Substitutions in a minibinder against a bacterial LuxR-type domain

The surface under study is a largely helical face of a bacterial HTH luxR-type domain-containing protein, where hydrophobic side chains lie among charged ones. A 93-residue minibinder covers it. All structures and outcomes here come from computation, not experiment.

The target sequence is MDFKVSFDKLDELDKKIVALTIQEKTNSEIADLTGFSSGYIKKRLAFLFKKYNVKTKVGLVREIFKFGFCNLSI

The starting binder is NADANSKYLSPAQKLELMLIKIGFIIFARIVKKHAGELRRLAKAGKFKERALFESWIREELKGFPGLSEKDKQYVIEITVAALDNHVIKLAAQ

Predicted structure:
């Protein structure tokens, strides 16, 4: 099961992306708040969507929750 | 394209996100309230205790009125999975 390895490697940017999605931020707002370009955030999301087999940011949050990601800010 | 919505989540996405937030709250309450039982399950190698976890989640769902059974089931499914993985992590300590 490869998902165990994936959980152990969620980096700080990915945690911020998930936390800001919970706050209903757009990709543009996430880029501004994290200091990355909008294009970089979209590419990071595309990678995460493939990794977690999801199609949306909300789907990503769901899978991160299921796999035991903790310490999300609400 | 719909995923390029820079201003808003769709109504369906907002609903799903609300249900995930409820799942997160319920997960946190269960981990605190049932810490001893979760540790015992981990020590005993008892994983995927769906019926037990569902009973705990349904008790917590009483504090969230107005959810359809479909929405409750969504919360149950994602939160059972989270509790399963929590027990697996406890057992790996």
């Amino acid at each position: 099961m490869d998902f165990k390895v994936s959980f152990d490697k969620l980096d700080e940017l990915d945690k911020k992306i998930v936390a800001l999605t919970i706050q209903e931020k757009t990709n543009s707002e996430i880029a501004d708040l994290t200091g990355f370009s909008s294009g970089y955030i979209k590419k990071r999301l595309a990678f995460l969507f493939k990794k977690y087999n999801v199609k949306t940011k909300v789907g990503l949050v769901r899978e991160i929750f299921k796999f035991g990601f903790c310490n999300l800010s609400i | 394209n719909a995923d390029a919505n820079s201003k808003y989540l769709s109504p369906a996405q907002k609903l799903e996100l609300m249900l995930i937030k409820i799942g997160f709250i319920i997960f946190a309450r269960i981990v605190k309230k049932h810490a001893g039982e979760l540790r015992r399950l981990a020590k005993a190698g008892k994983f995927k205790e769906r019926a037990l976890f569902e009973s705990w989640i349904r008790e917590e769902l009483k504090g969230f009125p107005g959810l359809s059974e479909k929405d409750k089931q969504y919360v149950i499914e994602i939160t059972v999975a989270a509790l399963d993985n929590h027990v697996i992590k406890l057992a790996a300590q």

Binder helix 1 lies across target I22, E24, V58, R62 and F65, and helix 3 runs along target R62 to G68. Residues belong to the binder unless marked as the target's. Each mutant is built on and compared with the reference, the best design so far.

What does N1S+D3E+S6A do to the starting design? It performs on a par in silico. These N-terminal loop positions at most graze the target before and make no lasting contact after, so there seems little to lose.

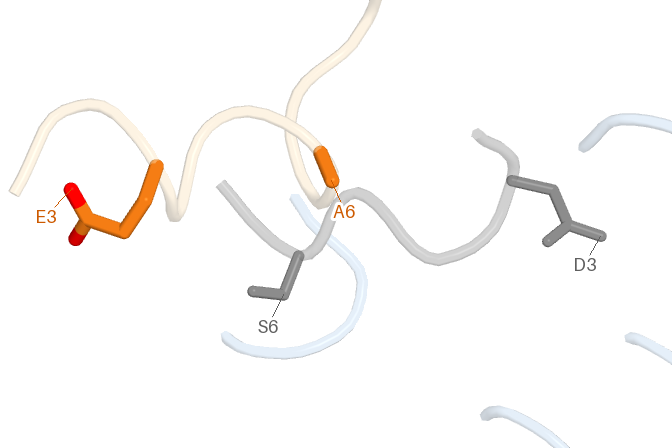
S6A and D3E, with the old binder overlaid on the new pose and no target residue near enough to draw; close-ups show old side chains in gray, new in orange and target residues in blue. Dashes in these pictures mark polar contacts in a single prediction; a bond that most other predictions lack is treated as absent in the text.

How does K7Q+Y8Q+A82I fare? It underperforms in silico. Q7 reaches target N27, and I82 in helix 3 keeps alanine's contact with target F65, but F27 loses that ring and Y74 loses target R62. The branched side chain may push the helices off their seat.

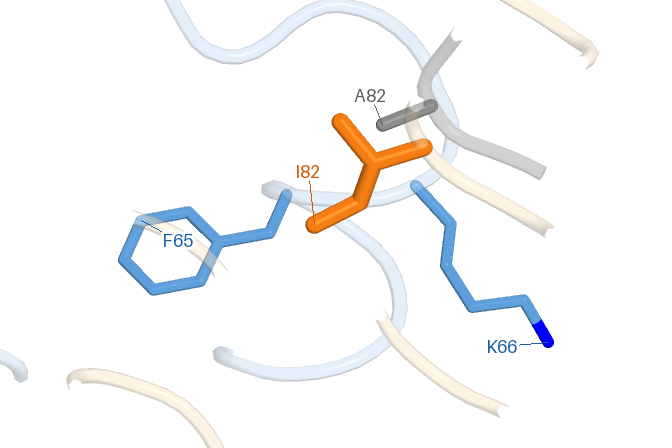
A82I with target F65 and K66.

And Q13E+G23A+I78A? The computed result is a tie. A23 in helix 1 settles against target F65, while A78 keeps F65 but gives up target R62 and K66. Gain and loss may cancel.

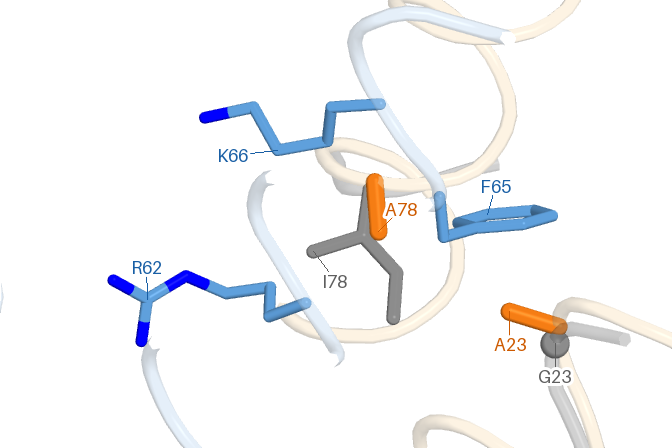
I78A and G23A with target R62, F65 and K66.

What follows from N5Q+S6Q+K89E? In silico, little changes. The loop glutamines hardly engage the target, and position 89 in helix 3 loses its hydrogen bond to the backbone of target G68, which therefore looks dispensable.

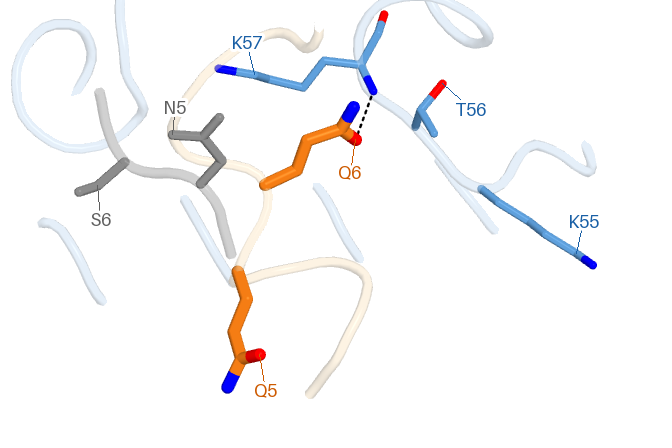
S6Q and N5Q, with the old binder overlaid on the new pose, near target K55, T56 and K57.

Where does N5T+F24T+A82V land? This mutant underperforms the reference in silico. F24 in helix 1 spans target F65 and L72, whereas the short, polar threonine reaches only F65. V82 adds target K66, yet T79 loses F65. Shortening 24 or enlarging 82 could be responsible.

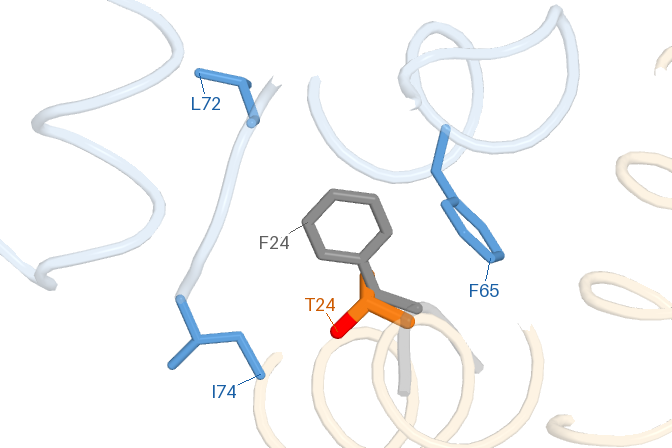
F24T with target F65, L72 and I74.

What about S6A+F24M+H34N? It outperforms in silico and becomes the reference. M24 keeps target F65 and trades target L72 for F69, and I20 also gains F65. Flexible, nonpolar methionine may fit this patch better than a rigid ring. A6 only brushes the target and N34 stays clear, though no substitution is tested alone.

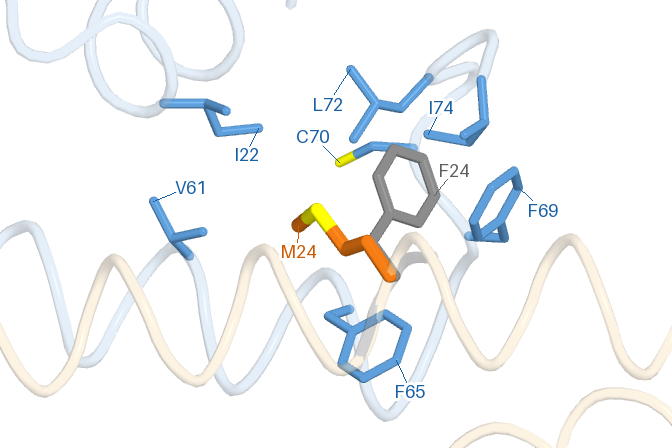
F24M amid target I22, V61, F65, F69, C70, L72 and I74.

What comes of A28L+I78Q+A82R? The mutant underperforms in silico. L28 in helix 1 finds target C70, Q78 loses target K66, and R82 hydrogen-bonds to the backbone of target F65. The new contacts may not repay placing a long cation beside target K66.

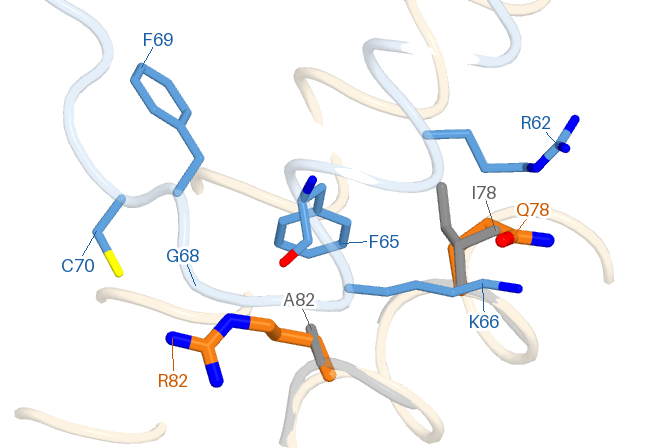
A82R and I78Q with target R62, F65, K66 and G68.

How about F27A+N85L? It draws level in silico. A27 in helix 1 still meets target F65 and adds target F69, which V31 now also touches. L85 stays against target F67 but cannot keep asparagine's hydrogen bond to the target K66 backbone. Neither the ring nor that bond appears essential.

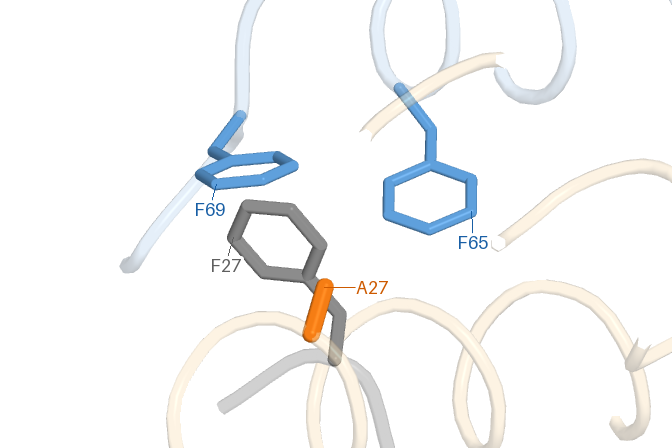
F27A with target F65 and F69.

What is the effect of K7E+P65G+H86Y? Computation finds no real difference, and the reference stays. K7 only skims target T26, while E7 rests on it and hydrogen-bonds to target S28. Such exposed bonds may gain little over bonds to water. Positions 65 and 86 remain off the interface.

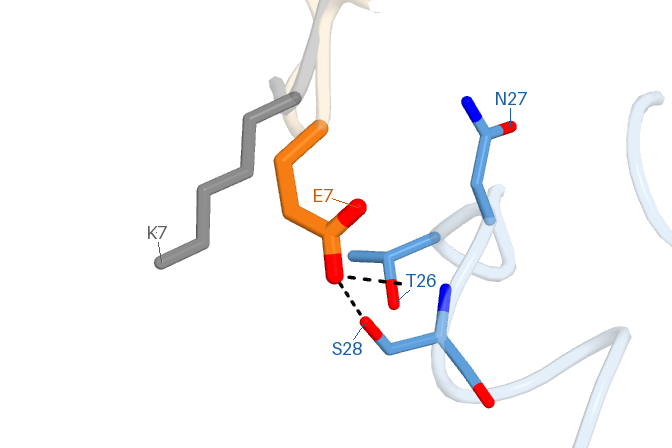
K7E with target T26, N27 and S28.

How does D3E+F53L compare? In silico it outperforms the reference and replaces it. D3 grazes target F49 and K55, whereas the longer E3 lies against target K55 and T56. M24 gains target F3, and I25 gains target M1 and F3. L53 in helix 2 touches no target residue, but D3E brought no gain in the first mutant, so L53 may help indirectly by adjusting the fold.

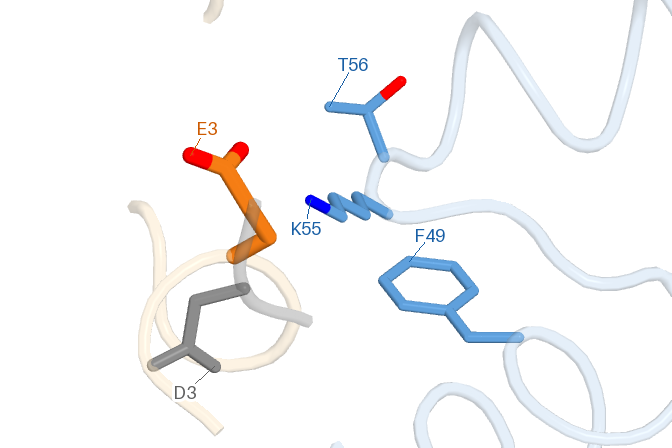
D3E with target F49, K55 and T56.

What happens with N5D+A28R+I88K? It underperforms in silico. D5 adds a salt bridge to its existing contact with target K42, and K88 stays out of reach. However, A28 now nestles against target L72, S73 and I74, and arginine exchanges them all for target F69. Since the leucine mutant also fell short, this spot may prefer a small residue.

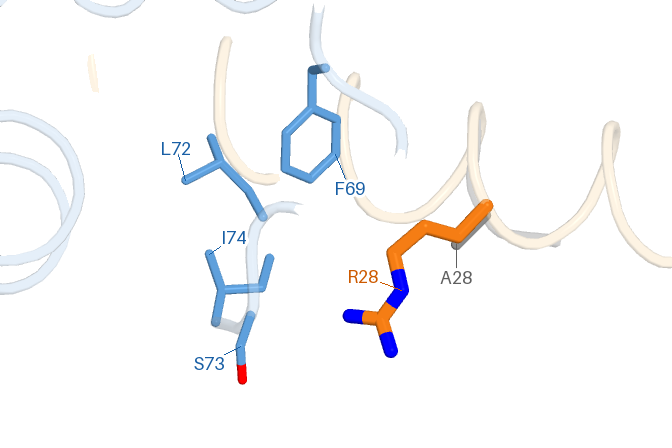
A28R with target F69, L72, S73 and I74.

Where does N1F+I20Q+K89R stand? It underperforms the reference in silico. I20 in helix 1 rests on target V58 and R62. Glutamine hydrogen-bonds to the V58 backbone, but L9 and L17 lose that valine, suggesting a disturbed hydrophobic cluster. R89 swaps a salt bridge with target D8 for a bond to the target F67 backbone, and F1 makes no stable contact.

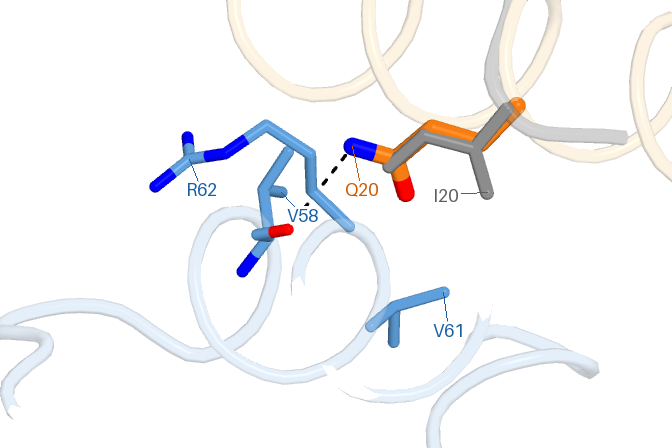
I20Q with target V58, V61 and R62.

And L9V+M24R+I25L? This one underperforms by a wide margin in silico. M24 touches target F3, I22, F65 and L72, of which arginine keeps only F65 while adding target C70. V9 loses target V58, L25 loses target M1 and F3, and the binder shifts. A charge in this greasy patch is probably costly, though each substitution removes nonpolar contact.

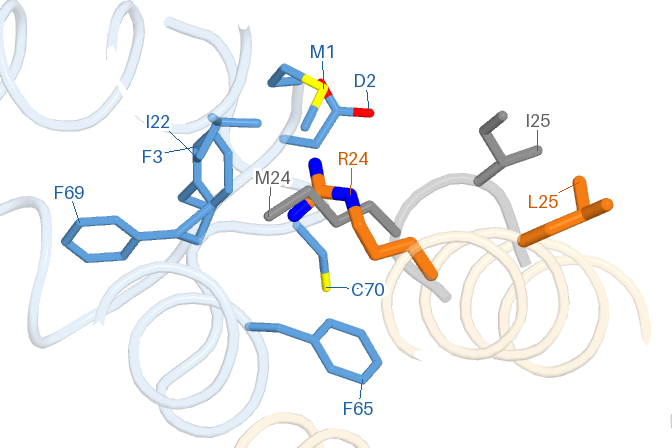
M24R and I25L with target M1, F3, I22, F65 and C70.

What does N5E+L17V+T79L bring? It underperforms severely in silico. V17 in helix 1 retains leucine's partners, target E24 and V58, and L79 in helix 3 presses closer to target F65. But E5 leaves target K42, E3 leaves target K55 and T56, and the pose moves. The contacts do not single out a cause.

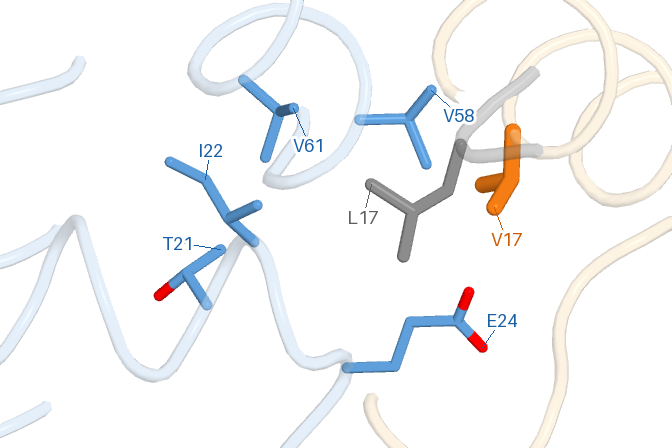
L17V with target I22, E24, V58 and V61.

How does K7N+E16K+K89Q turn out? In silico, the mutant underperforms. N7, like the lysine it replaces, is marginal. K16 in helix 1 forfeits glutamate's salt bridge with target R62, and Q89 forfeits the one with target D8. Lost charge pairing is a plausible explanation.

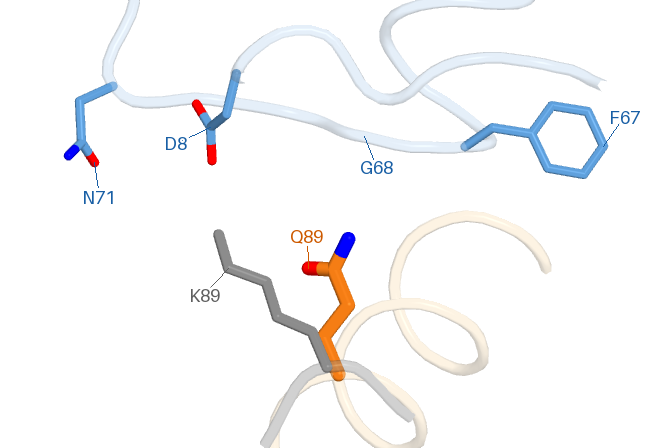
K89Q with target D8, F67 and G68.

What of A81I+A82F? The pair underperforms heavily in silico. The alanines in helix 3 face target K66 and F65, respectively. Their replacements keep those contacts, but M24 loses target F3 and L72. Bulk here probably props the binder away from the target.

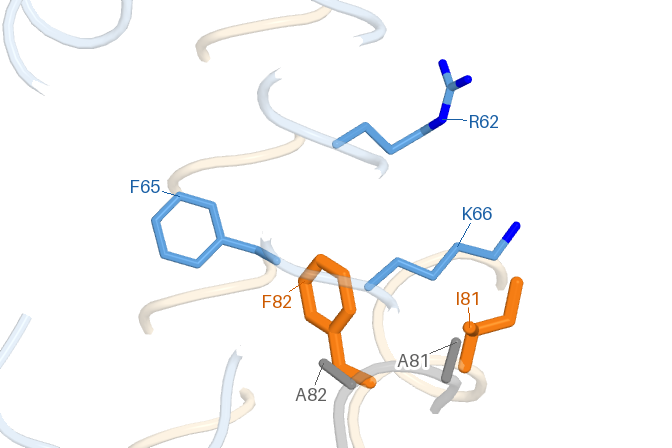
A82F and A81I with target R62, F65 and K66.

What results from I78R+A82V? It underperforms sharply in silico. I78 lies against target R62, F65 and K66, while arginine keeps only R62, bringing like charges together. V82 again adds target K66. Repulsion and crowding may both contribute.

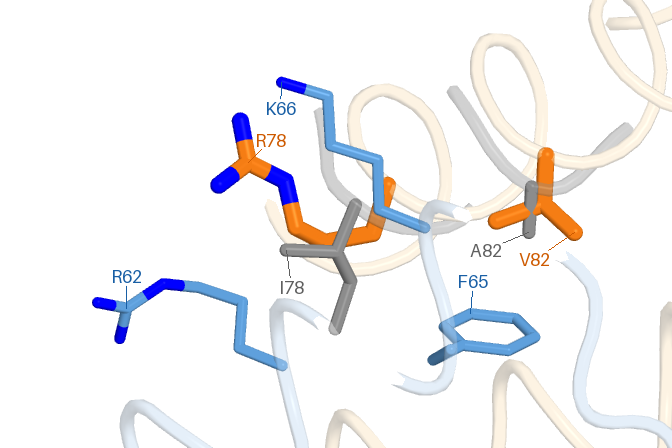
I78R and A82V with target R62, F65 and K66.

What happens with I22Y+G23K? It underperforms drastically in silico. In the reference, I22 touches target M1 and G23 sits close to target F65. The mutant yields no reliable model of the complex, so its contacts are unknown. Position 23 accepted alanine earlier but may lack room for lysine.

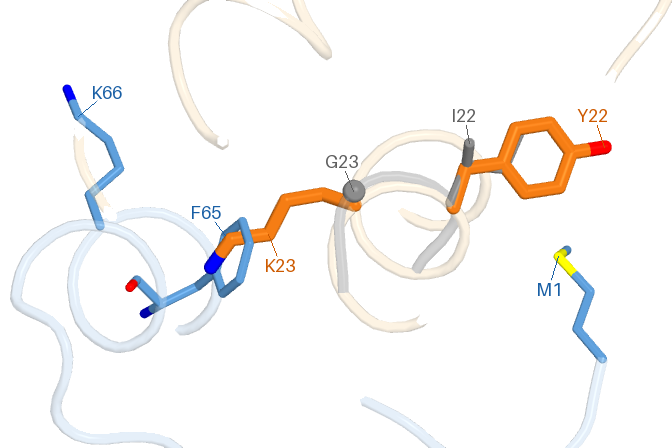
G23K and I22Y, overlaid on the reference pose, with target M1, F65 and K66.

The best design overall carries D3E+S6A+F24M+H34N+F53L. It outperforms the start in silico, and its interface is predicted with confidence.

Its sequence is NAEANAKYLSPAQKLELMLIKIGMIIFARIVKKNAGELRRLAKAGKFKERALLESWIREELKGFPGLSEKDKQYVIEITVAALDNHVIKLAAQ

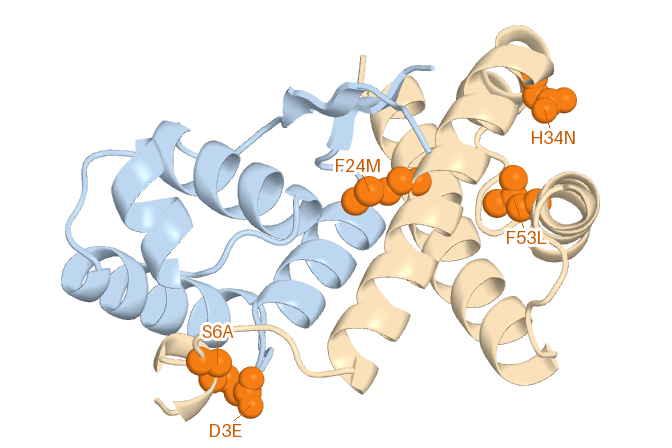
The final complex, with the target in pale blue, the binder in pale orange and side chains that differ from the start as orange spheres.

What does this target want from a binder? With the caution that substitutions were tested in groups, the predictions favor a nonpolar helix 1 face. Flexible methionine at 24 meets target F3, I22, F65 and L72, I25 covers target M1 and F3, and L17 and I20, with L9 from the loop, surround target V58. Around these, E16 pairs with target R62, K21 with target E24 and K89 with target D8, while E3 rests on target K55 and T56.

The predictions also favor small residues where the helices approach closely: glycine or alanine at 23, and alanine at 28, 81 and especially 82, where every mutant with a larger residue underperforms. Position 78 does best nonpolar, as isoleucine or alanine. They argue against polar or charged side chains at 20 and 24, against positive charge at 16 or 78 near target R62, and against adding peripheral hydrogen bonds at the expense of a close hydrophobic fit.